The target is regucalcin from Protostomia, possibly a single domain of it: MFYTHSIPRKIFSYDYDIHSGEASREEVVVDFTDKEWSEYGMPDGMTTDVMDKLWVAAFKSSRVFQIDPETGKILQTIKFPVSEMTSCCFGGPNYDELYVTSSHLSLTDEEFKNNEPLAGSLFKVTETGAKGRPAFSFQG

The starting binder is a nanobody, numbered sequentially along its chain: QVQLVETGGGLVQPGGSLRLSCTASGFTDSKGFFTWYRQAPGKQRELVAVIFPAGGGPNYTDSVRGRFTISRDNTKNMVYLQMNSLKPEDTAVYYCNVEGGNSWGQGTQVTVSS

Computed backbone of the complex, before any changes:
């Protein structure tokens, strides 16, 4: 189980016991405070693909990253014309379209109007080379 | 270093159409996005449209959605802006850009006037 923590700027992994509901064995997967990540904002919402790679929206980075959780390495970077990427998930008929949310929470009216007028949009990215899992997969 | 050249501007009546072209030389990132900006006299430069190399959207600001179409020819490293149903408020110098970079061309003037 993976968890992003925007304030400490880290992505954690845990061993999760589904029967007790307890998480254990916290490990840092990616540390955005490290020098190599220092300009990439704060990790926010995330999802996984069928190859168990992480897809992370990075707030104030204009980016969504595909990350290998075993190595912490970036596999793919998607850039956007807005800075405040907030979350992402896969959808579409083949679950290969990445939907990315954004905000304009910290933008001034001038920054929003002139620089990032698409901020707050739901972006759809095609041809990611990846697939997610079905969105309504609740199995009783 | 990226060099950007915009062409296709001109004088047109309200309701008319123009097609702008942008050539980007020195740009090698096949996964980069292209943008069109415009700057009216006395105003700040504003984003108009964006095109992603892998497809997707949204691609347009509210003020131009439904009237403008951005497109790209990857084989020629060219980007286009088809502008239909032009209005006087579309009057501006239009610039293309790569991923919000600091390199700017001279732009191309679009004037919509009766």
């Amino acid at each position: 189980m993976f968890y992003t923590h925007s304030i400490p700027r880290k992505i954690f992994s845990y061993d999760y016991d589904i029967h007790s509901g307890e998480a254990s064995r916290e490990e840092v997967v990616v540390d955005f405070t490290d020098k190599e990540w220092s300009e990439y904002g704060m990790p926010d919402g995330m999802t996984t693909d069928v190859m168990d790679k992480l897809w992370v929206a990075a707030f104030k980075s204009s980016r969504v990253f595909q990350i290998d959780p075993e190595t912490g390495k970036i596999l793919q970077t998607i850039k956007f014309p807005v800075s405040e990427m907030t979350s992402c998930c896969f959808g579409g008929p083949n679950y290969d379209e990445l939907y990315v949310t954004s905000s304009h929470l910290s933008l001034t009216d001038e920054e929003f109007k002139n620089n990032e007028p698409l901020a707050g949009s739901l972006f759809k990215v095609t041809e990611t080379g990846a697939k997610g899992r079905p969105a309504f997969s609740f199995q009783g | 270093q990226v060099q950007l050249v915009e062409t296709g501007g001109g004088l047109v009546q309200p309701g008319g159409s123009l097609r702008l072209s942008c050539t980007a030389s020195g740009f090698t990132d096949s996964k980069g996005f292209f943008t069109w900006y415009r700057q009216a006299p006395g105003k700040q430069r504003e984003l108009v449209a964006v095109i992603f190399p892998a497809g997707g959207g949204p691609n347009y600001t509210d003020s131009v959605r439904g009237r403008f179409t951005i497109s790209r020819d990857n084989t020629k490293n060219m980007v286009y802006l088809q502008m239909n149903s032009l209005k006087p408020e579309d009057t501006a110098v239009y610039y293309c850009n790569v991923e919000g970079g600091n390199s700017w061309g001279q732009g191309t003037q679009v004037t919509v006037s009766s």

All structures and binding effects described here are computed, and none has been measured.

## Round 1

Mutating binder valine 50 to tyrosine, in CDR2, weakens the modelled interaction. Val50 rests against Pro81 in a target loop, while the tyrosine variant has no reliable placement on the target. A large aromatic ring may not fit where the small branched side chain does. The starting design remains the running best.

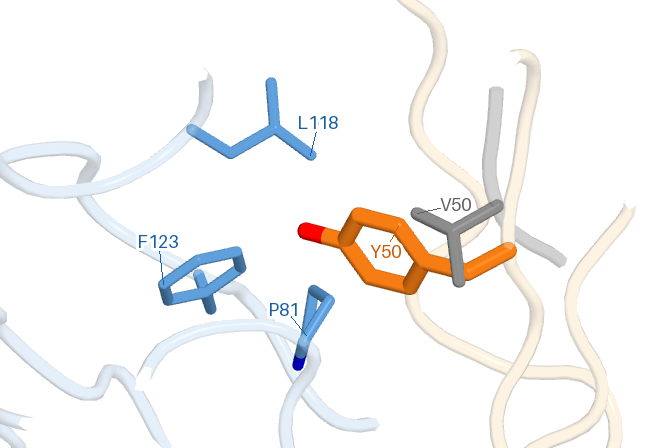
Valine 50 to tyrosine near target Pro81, Leu118 and Phe123, with the old side chain gray, the new one orange and target residues blue. Here and below, any dashes link polar atoms that lie close in one sampled model; the text goes by what most predictions agree on, which may be fewer bonds.

## Round 2

Alanine 54 to proline, also in CDR2, ranks worse. The backbone of Ala54 hydrogen-bonds to target Thr126, and with proline the binding mode becomes uncertain. Proline has no amide hydrogen and restricts the backbone, either of which could disturb this contact. Alanine stays.

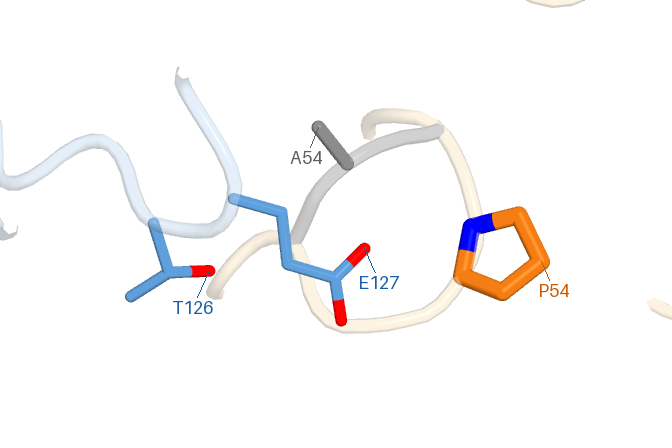
Alanine 54 to proline, overlaid on the earlier pose, with target Thr126 and Glu127.

## Round 3

In CDR3, glutamate 99 to tyrosine comes out behind in the prediction. Glu99 forms a salt bridge with Lys79 on a target strand. A neutral tyrosine cannot supply that charge pairing, which may be why the variant finds no settled position. Glutamate is kept.

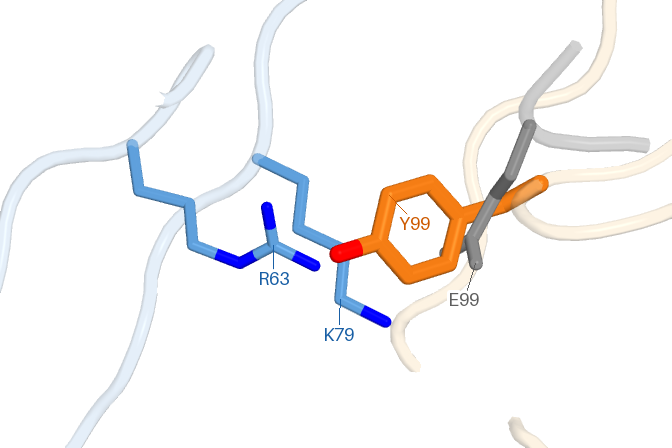
Glutamate 99 to tyrosine, overlaid on the earlier pose, with target Arg63 and Lys79.

## Round 4

Phenylalanine 33 to tryptophan (CDR1), glycine 56 to serine (CDR2) and glutamate 99 to threonine (CDR3) together score below the running best. Phe33 lies against target Lys79, Phe80 and Pro81, and Gly56 only grazes target Lys124. The variant cannot be placed with confidence. Giving up the salt bridge again is a plausible cause, but the larger ring or the serine could also contribute. All three are dropped.

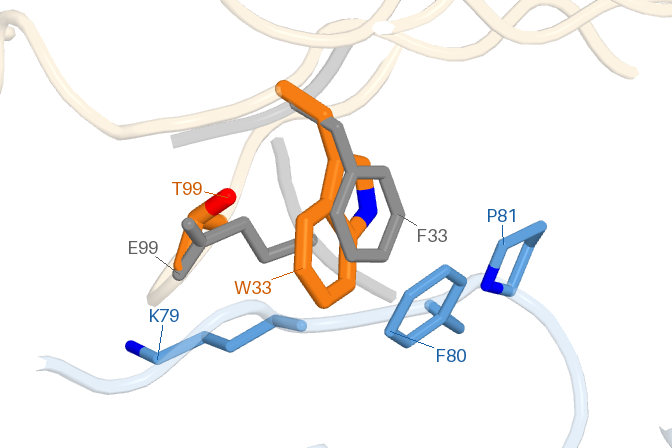
Phenylalanine 33 to tryptophan and glutamate 99 to threonine, overlaid on the earlier pose, with target Lys79, Phe80 and Pro81.

## Round 5

With glycine 32 to asparagine in CDR1, the modelled interaction gets stronger. Neither residue makes lasting contact with the target, so contacts do not explain the gain. Replacing a flexible glycine might steady the loop beside binder Phe33. Asn32 joins the running best.

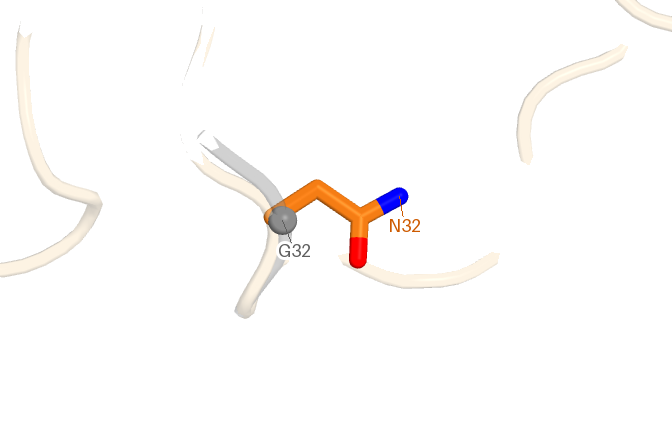
Glycine 32 to asparagine, with no target residue near enough to draw.

## Round 6

Phenylalanine 33 to aspartate in CDR1, paired with glycine 55 to alanine in CDR2, ranks far worse. Phe33 covers target Lys79, Phe80 and Pro81, while Gly55 brushes target Lys124, Val125 and Thr126. No dependable pose emerges for the pair. A short, charged aspartate seems a poor substitute for a ring on a largely nonpolar patch, though its effect cannot be separated from the alanine's. Neither is kept.

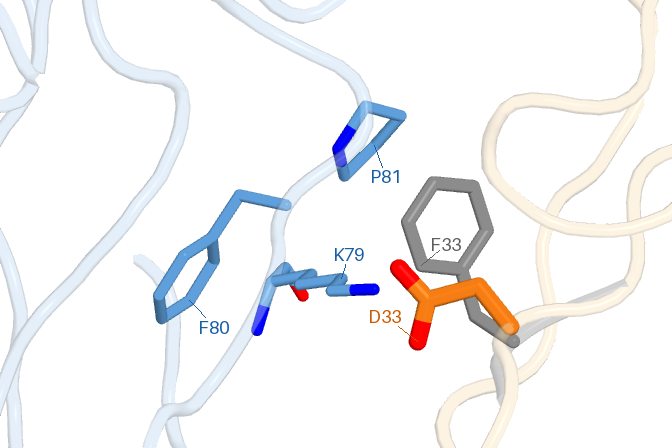
Phenylalanine 33 to aspartate, overlaid on the earlier pose, with target Lys79, Phe80 and Pro81.

## Round 7

Two CDR2 mutations, glycine 55 to tryptophan and glycine 57 to glutamine, are jointly predicted to be very harmful. Gly55 sits lightly against the target, and Gly57 makes a backbone-to-backbone hydrogen bond with target Lys124. The variant's placement is unreliable. Such pairing needs the chains close together, and large side chains may crowd them or reshape the loop. The running best is unchanged.

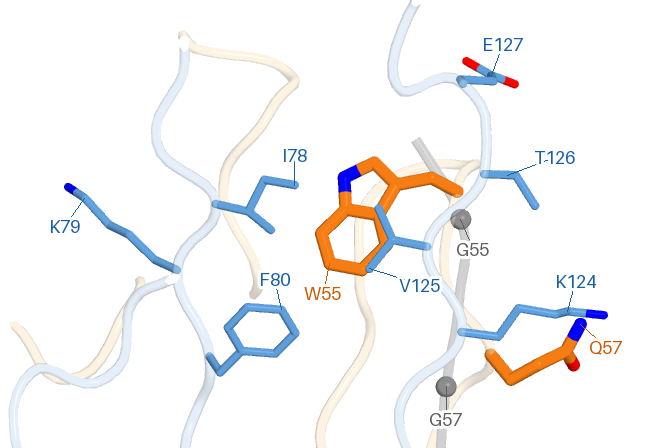
Glycine 55 to tryptophan and glycine 57 to glutamine, with target residues including Ile78, Lys124, Val125 and Thr126.

## Round 8

Phenylalanine 33 to tyrosine in CDR1 and glycine 100 to arginine in CDR3 come out ahead in the prediction. Tyr33 preserves the packing on target Lys79, Phe80 and Pro81 and adds a hydrogen bond to the Phe80 backbone. Gly100 has no stable contact, whereas the long arginine reaches the backbone of target Asn115 and hydrogen-bonds to it. Either addition could account for the gain, and both are carried forward.

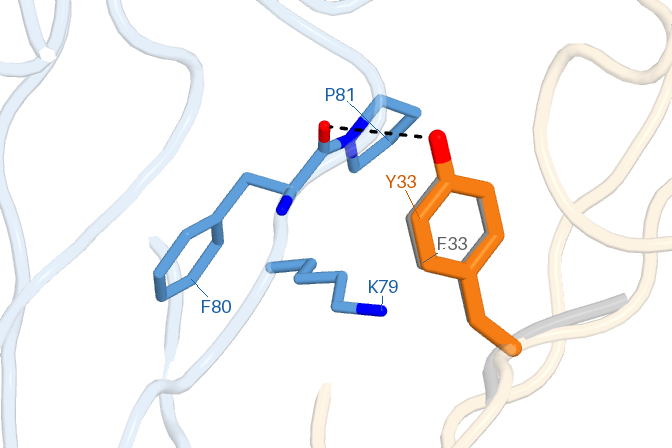
Phenylalanine 33 to tyrosine, with target Lys79, Phe80 and Pro81.

## Round 9

The modelled interaction gets much weaker with glycine 55 to valine in CDR2 and glutamate 99 to aspartate in CDR3. The binder no longer has a well-defined position. Valine adds bulk where glycine skims target residues 124 to 126. Aspartate keeps the negative charge but is a carbon shorter, so it may reach target Lys79 less easily. The loss cannot be assigned to either mutation, and both are discarded.

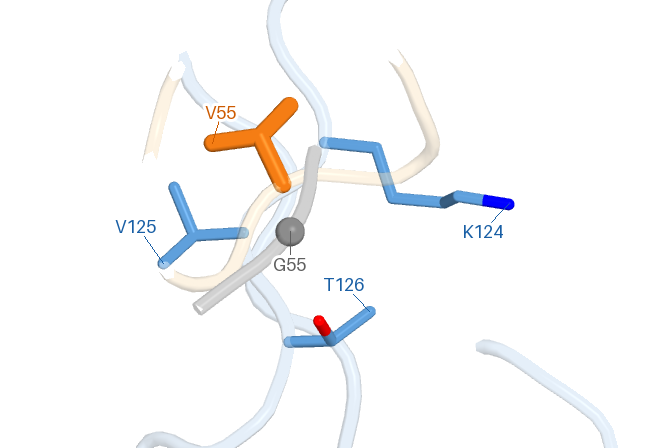
Glycine 55 to valine, with target Lys124, Val125 and Thr126.

## Round 10

Serine 30 to aspartate in CDR1, combined with glycine 55 to valine, scores far below the running best. Ser30 has no regular partner on the target, and the variant's pose is again uncertain. Binder Glu99 is intact this time, so suspicion falls on the valine shared with round 9, at least in this CDR2 loop. The pair is not kept.

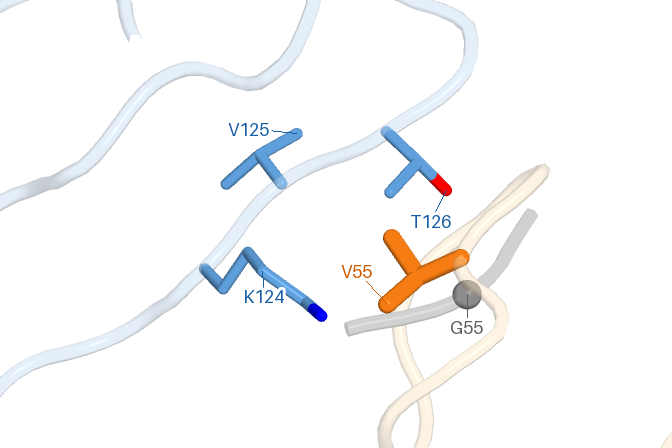
Glycine 55 to valine, with target Lys124, Val125 and Thr126.

## Round 11

Proline 53 to leucine in CDR2 and asparagine 102 to aspartate in CDR3 are together predicted to be helpful. Neither position holds a steady contact before or after, but the interface shifts around them. Binder Val50 gains packing on target Leu118, and binder Phe52 leaves target Pro81 for Phe80 and Val125. The hydrogen bonds from binder Tyr33 to the target's Phe80 backbone and from binder Gln44 to target Glu110 disappear.

Removing the proline may let its neighbor Phe52 settle differently, though the aspartate's share is unknown. Both mutations enter the running best.

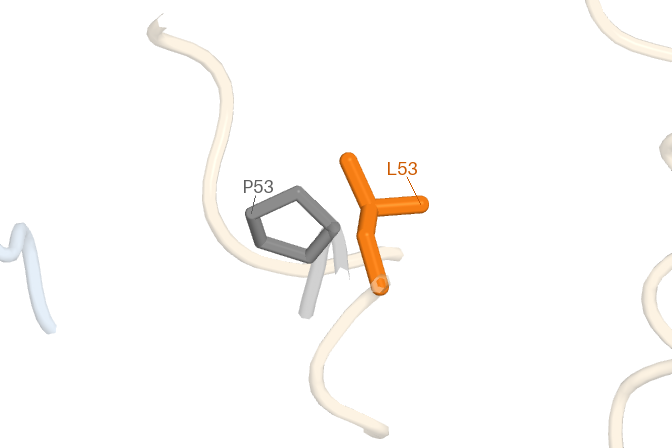
Proline 53 to leucine, with no target residue within drawing range.

## Round 12

Glycine 55 to valine, now on its own, ranks far worse. Where glycine lightly touches target residues 124 to 127, valine packs against Val125, and binder Phe52 loses its own contact with that residue. The two side chains may compete for the same surface in this arrangement of CDR2. The running best keeps Gly55.

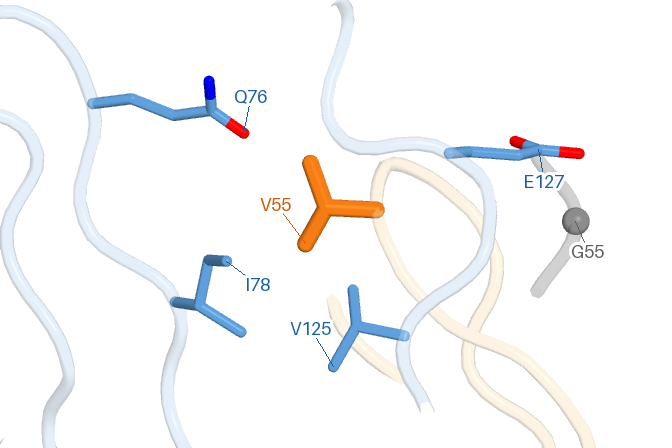
Glycine 55 to valine, with the old binder overlaid on the new pose, near target Gln76, Ile78, Val125 and Glu127.

## Round 13

Serine 30 to aspartate and glycine 55 to valine, applied to the current running best, come out far behind in the prediction. Ser30 still has no consistent contact, and the light touch of Gly55 on the target gives way to a complex too uncertain to interpret. Asp30 evidently does not offset the valine's cost here, and the pair is set aside.

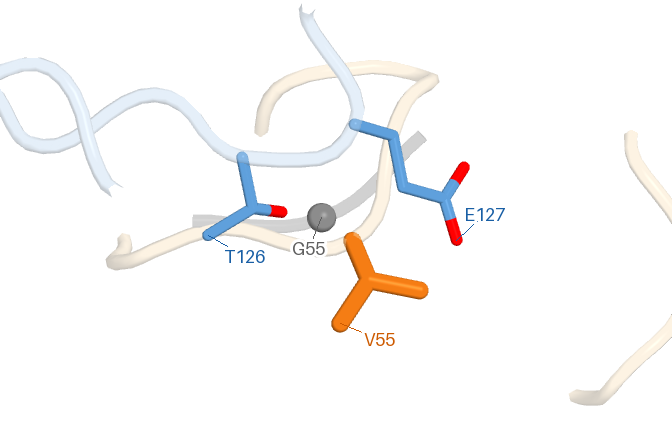
Glycine 55 to valine, with target Thr126 and Glu127.

## Round 14

Asparagine 32 to serine in CDR1 and valine 50 to threonine in CDR2 are predicted to be harmless as a pair, ranking about level with the running best. Asn32, which by now leans on target Ile78, becomes a serine that just grazes target Lys79. Threonine has nearly valine's shape and keeps the packing on target Pro81 and Leu118, suggesting that size matters at position 50.

Binder Lys31 gains a backbone-to-backbone hydrogen bond with target Lys79, while binder Arg100 loses a bond to the target's Pro81 backbone. These changes may cancel out. Neither mutation is adopted.

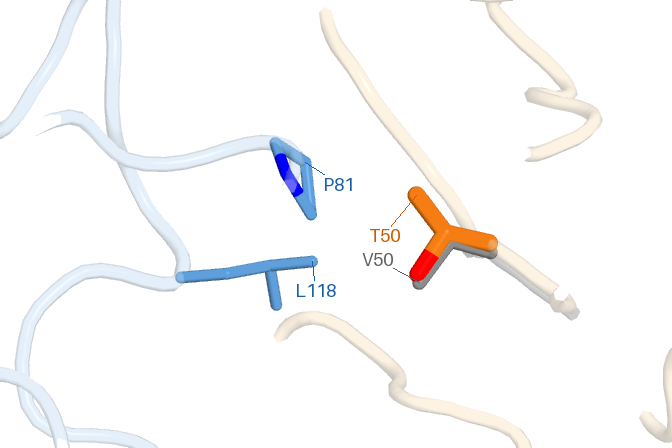
Valine 50 to threonine, with target Pro81 and Leu118.

## Round 15

Serine 30 to aspartate, glycine 55 to valine and, also in CDR2, proline 58 to glutamate together score above the running best. Asp30 makes no lasting contact, but Val55 now packs on both Ile78 and Val125 of the target. Glu58 lightly touches target Lys124, where Pro58 has no steady contact.

Binder Gly56 exchanges its hydrogen bond to target Thr126 for a backbone-to-backbone bond with the same residue. Binder Gly57 loses its backbone pairing with target Lys124, and binder Asn59 comes off target Leu118.

This variant differs from that of round 13 only at position 58, so that mutation turns a large predicted loss into a gain. Removing the proline may free CDR2 to seat the valine, and a negative charge near the target's lysine may help, although no salt bridge is seen. All three mutations are carried forward.

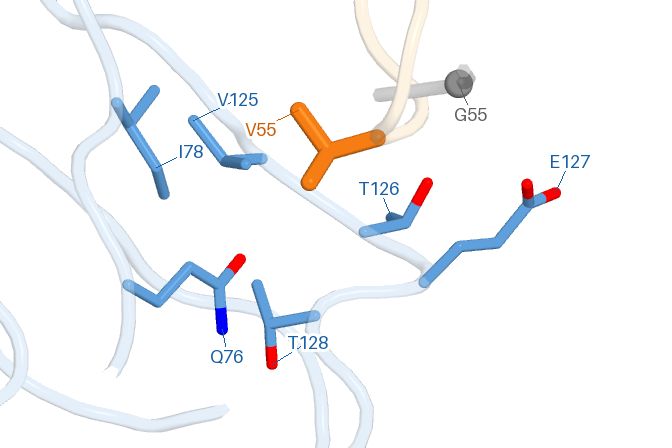
Glycine 55 to valine, with the old binder overlaid on the new pose, near target residues including Ile78, Val125 and Thr126.

## Round 16

Lysine 31 to tyrosine and phenylalanine 34 to methionine, both in CDR1, leave the modelled interaction about the same. Neither position engages the target steadily with either side chain, which fits the lack of effect. The running best stands.

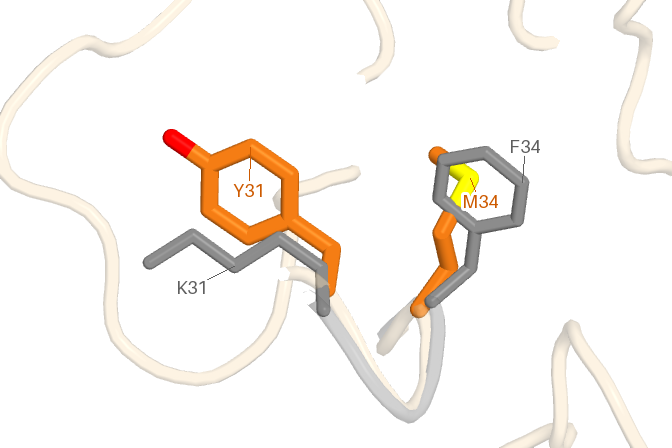
Lysine 31 to tyrosine and phenylalanine 34 to methionine, with no target residue close enough to show.

## Round 17

Alanine 54 to valine in CDR2 and arginine 100 to glycine in CDR3 rank worse. Alanine and valine both merely brush target Glu127, while glycine gives up the arginine's faint contact with target Asn114. So small a change in contacts does not clearly explain the loss. Both mutations are dropped.

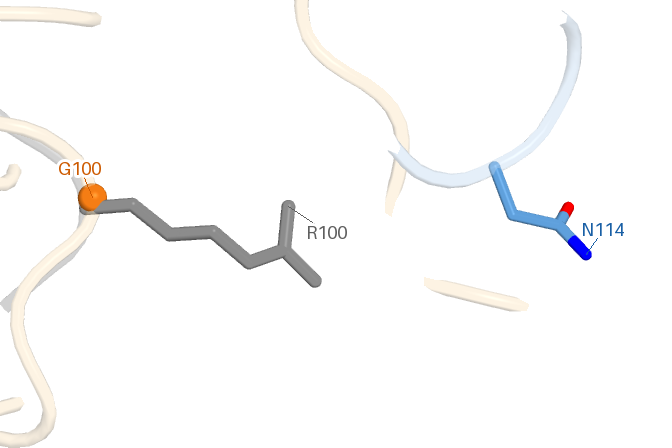
Arginine 100 to glycine, with target Asn114.

## What the predictions favor

The best design overall comes from round 15. It carries Asp30, Asn32, Tyr33, Leu53, Val55, Glu58, Arg100 and Asp102, ranks far better than the start, and has a confidently predicted interface.

Its sequence is: QVQLVETGGGLVQPGGSLRLSCTASGFTDDKNYFTWYRQAPGKQRELVAVIFLAVGGENYTDSVRGRFTISRDNTKNMVYLQMNSLKPEDTAVYYCNVERGDSWGQGTQVTVSS

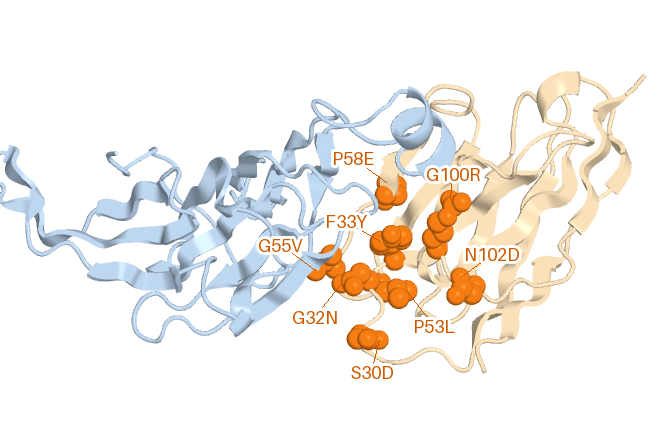
The final complex, with the target pale blue, the binder pale orange and side chains that differ from the start as orange spheres.

The predictions favor nonpolar packing across the target's loops and neighboring strands. An aromatic residue of moderate size suits binder position 33, where tyrosine covers target Phe80 and Pro81. Position 50 suits a small branched side chain against target Pro81 and Leu118. Binder Phe52 meets target Phe80 and Phe123, and framework Leu47 meets target Pro117 and Leu118, though neither binder residue was varied.

Polar contacts complete the interface. Glutamate is favored at binder position 99, paired with target Lys79, on which binder Asn32 also packs. Binder Gln44 hydrogen-bonds to Asn114 in a target helix. Binder Asn59 bonds to the target's Leu122 backbone and rests on target Phe123, while binder Gly56 pairs backbone to backbone with target Thr126.

CDR2 is best treated as a unit: its Val55, lying on target Ile78 and Val125, is favored only in the design where Glu58 replaces proline. The predictions argue against that valine with Pro58 still present, against tyrosine at 50 or proline at 54, and against removing the charge at 99. Aspartate or tryptophan at 33 and bulky residues at both 55 and 57 also look unfavorable, although each was tried only in combination.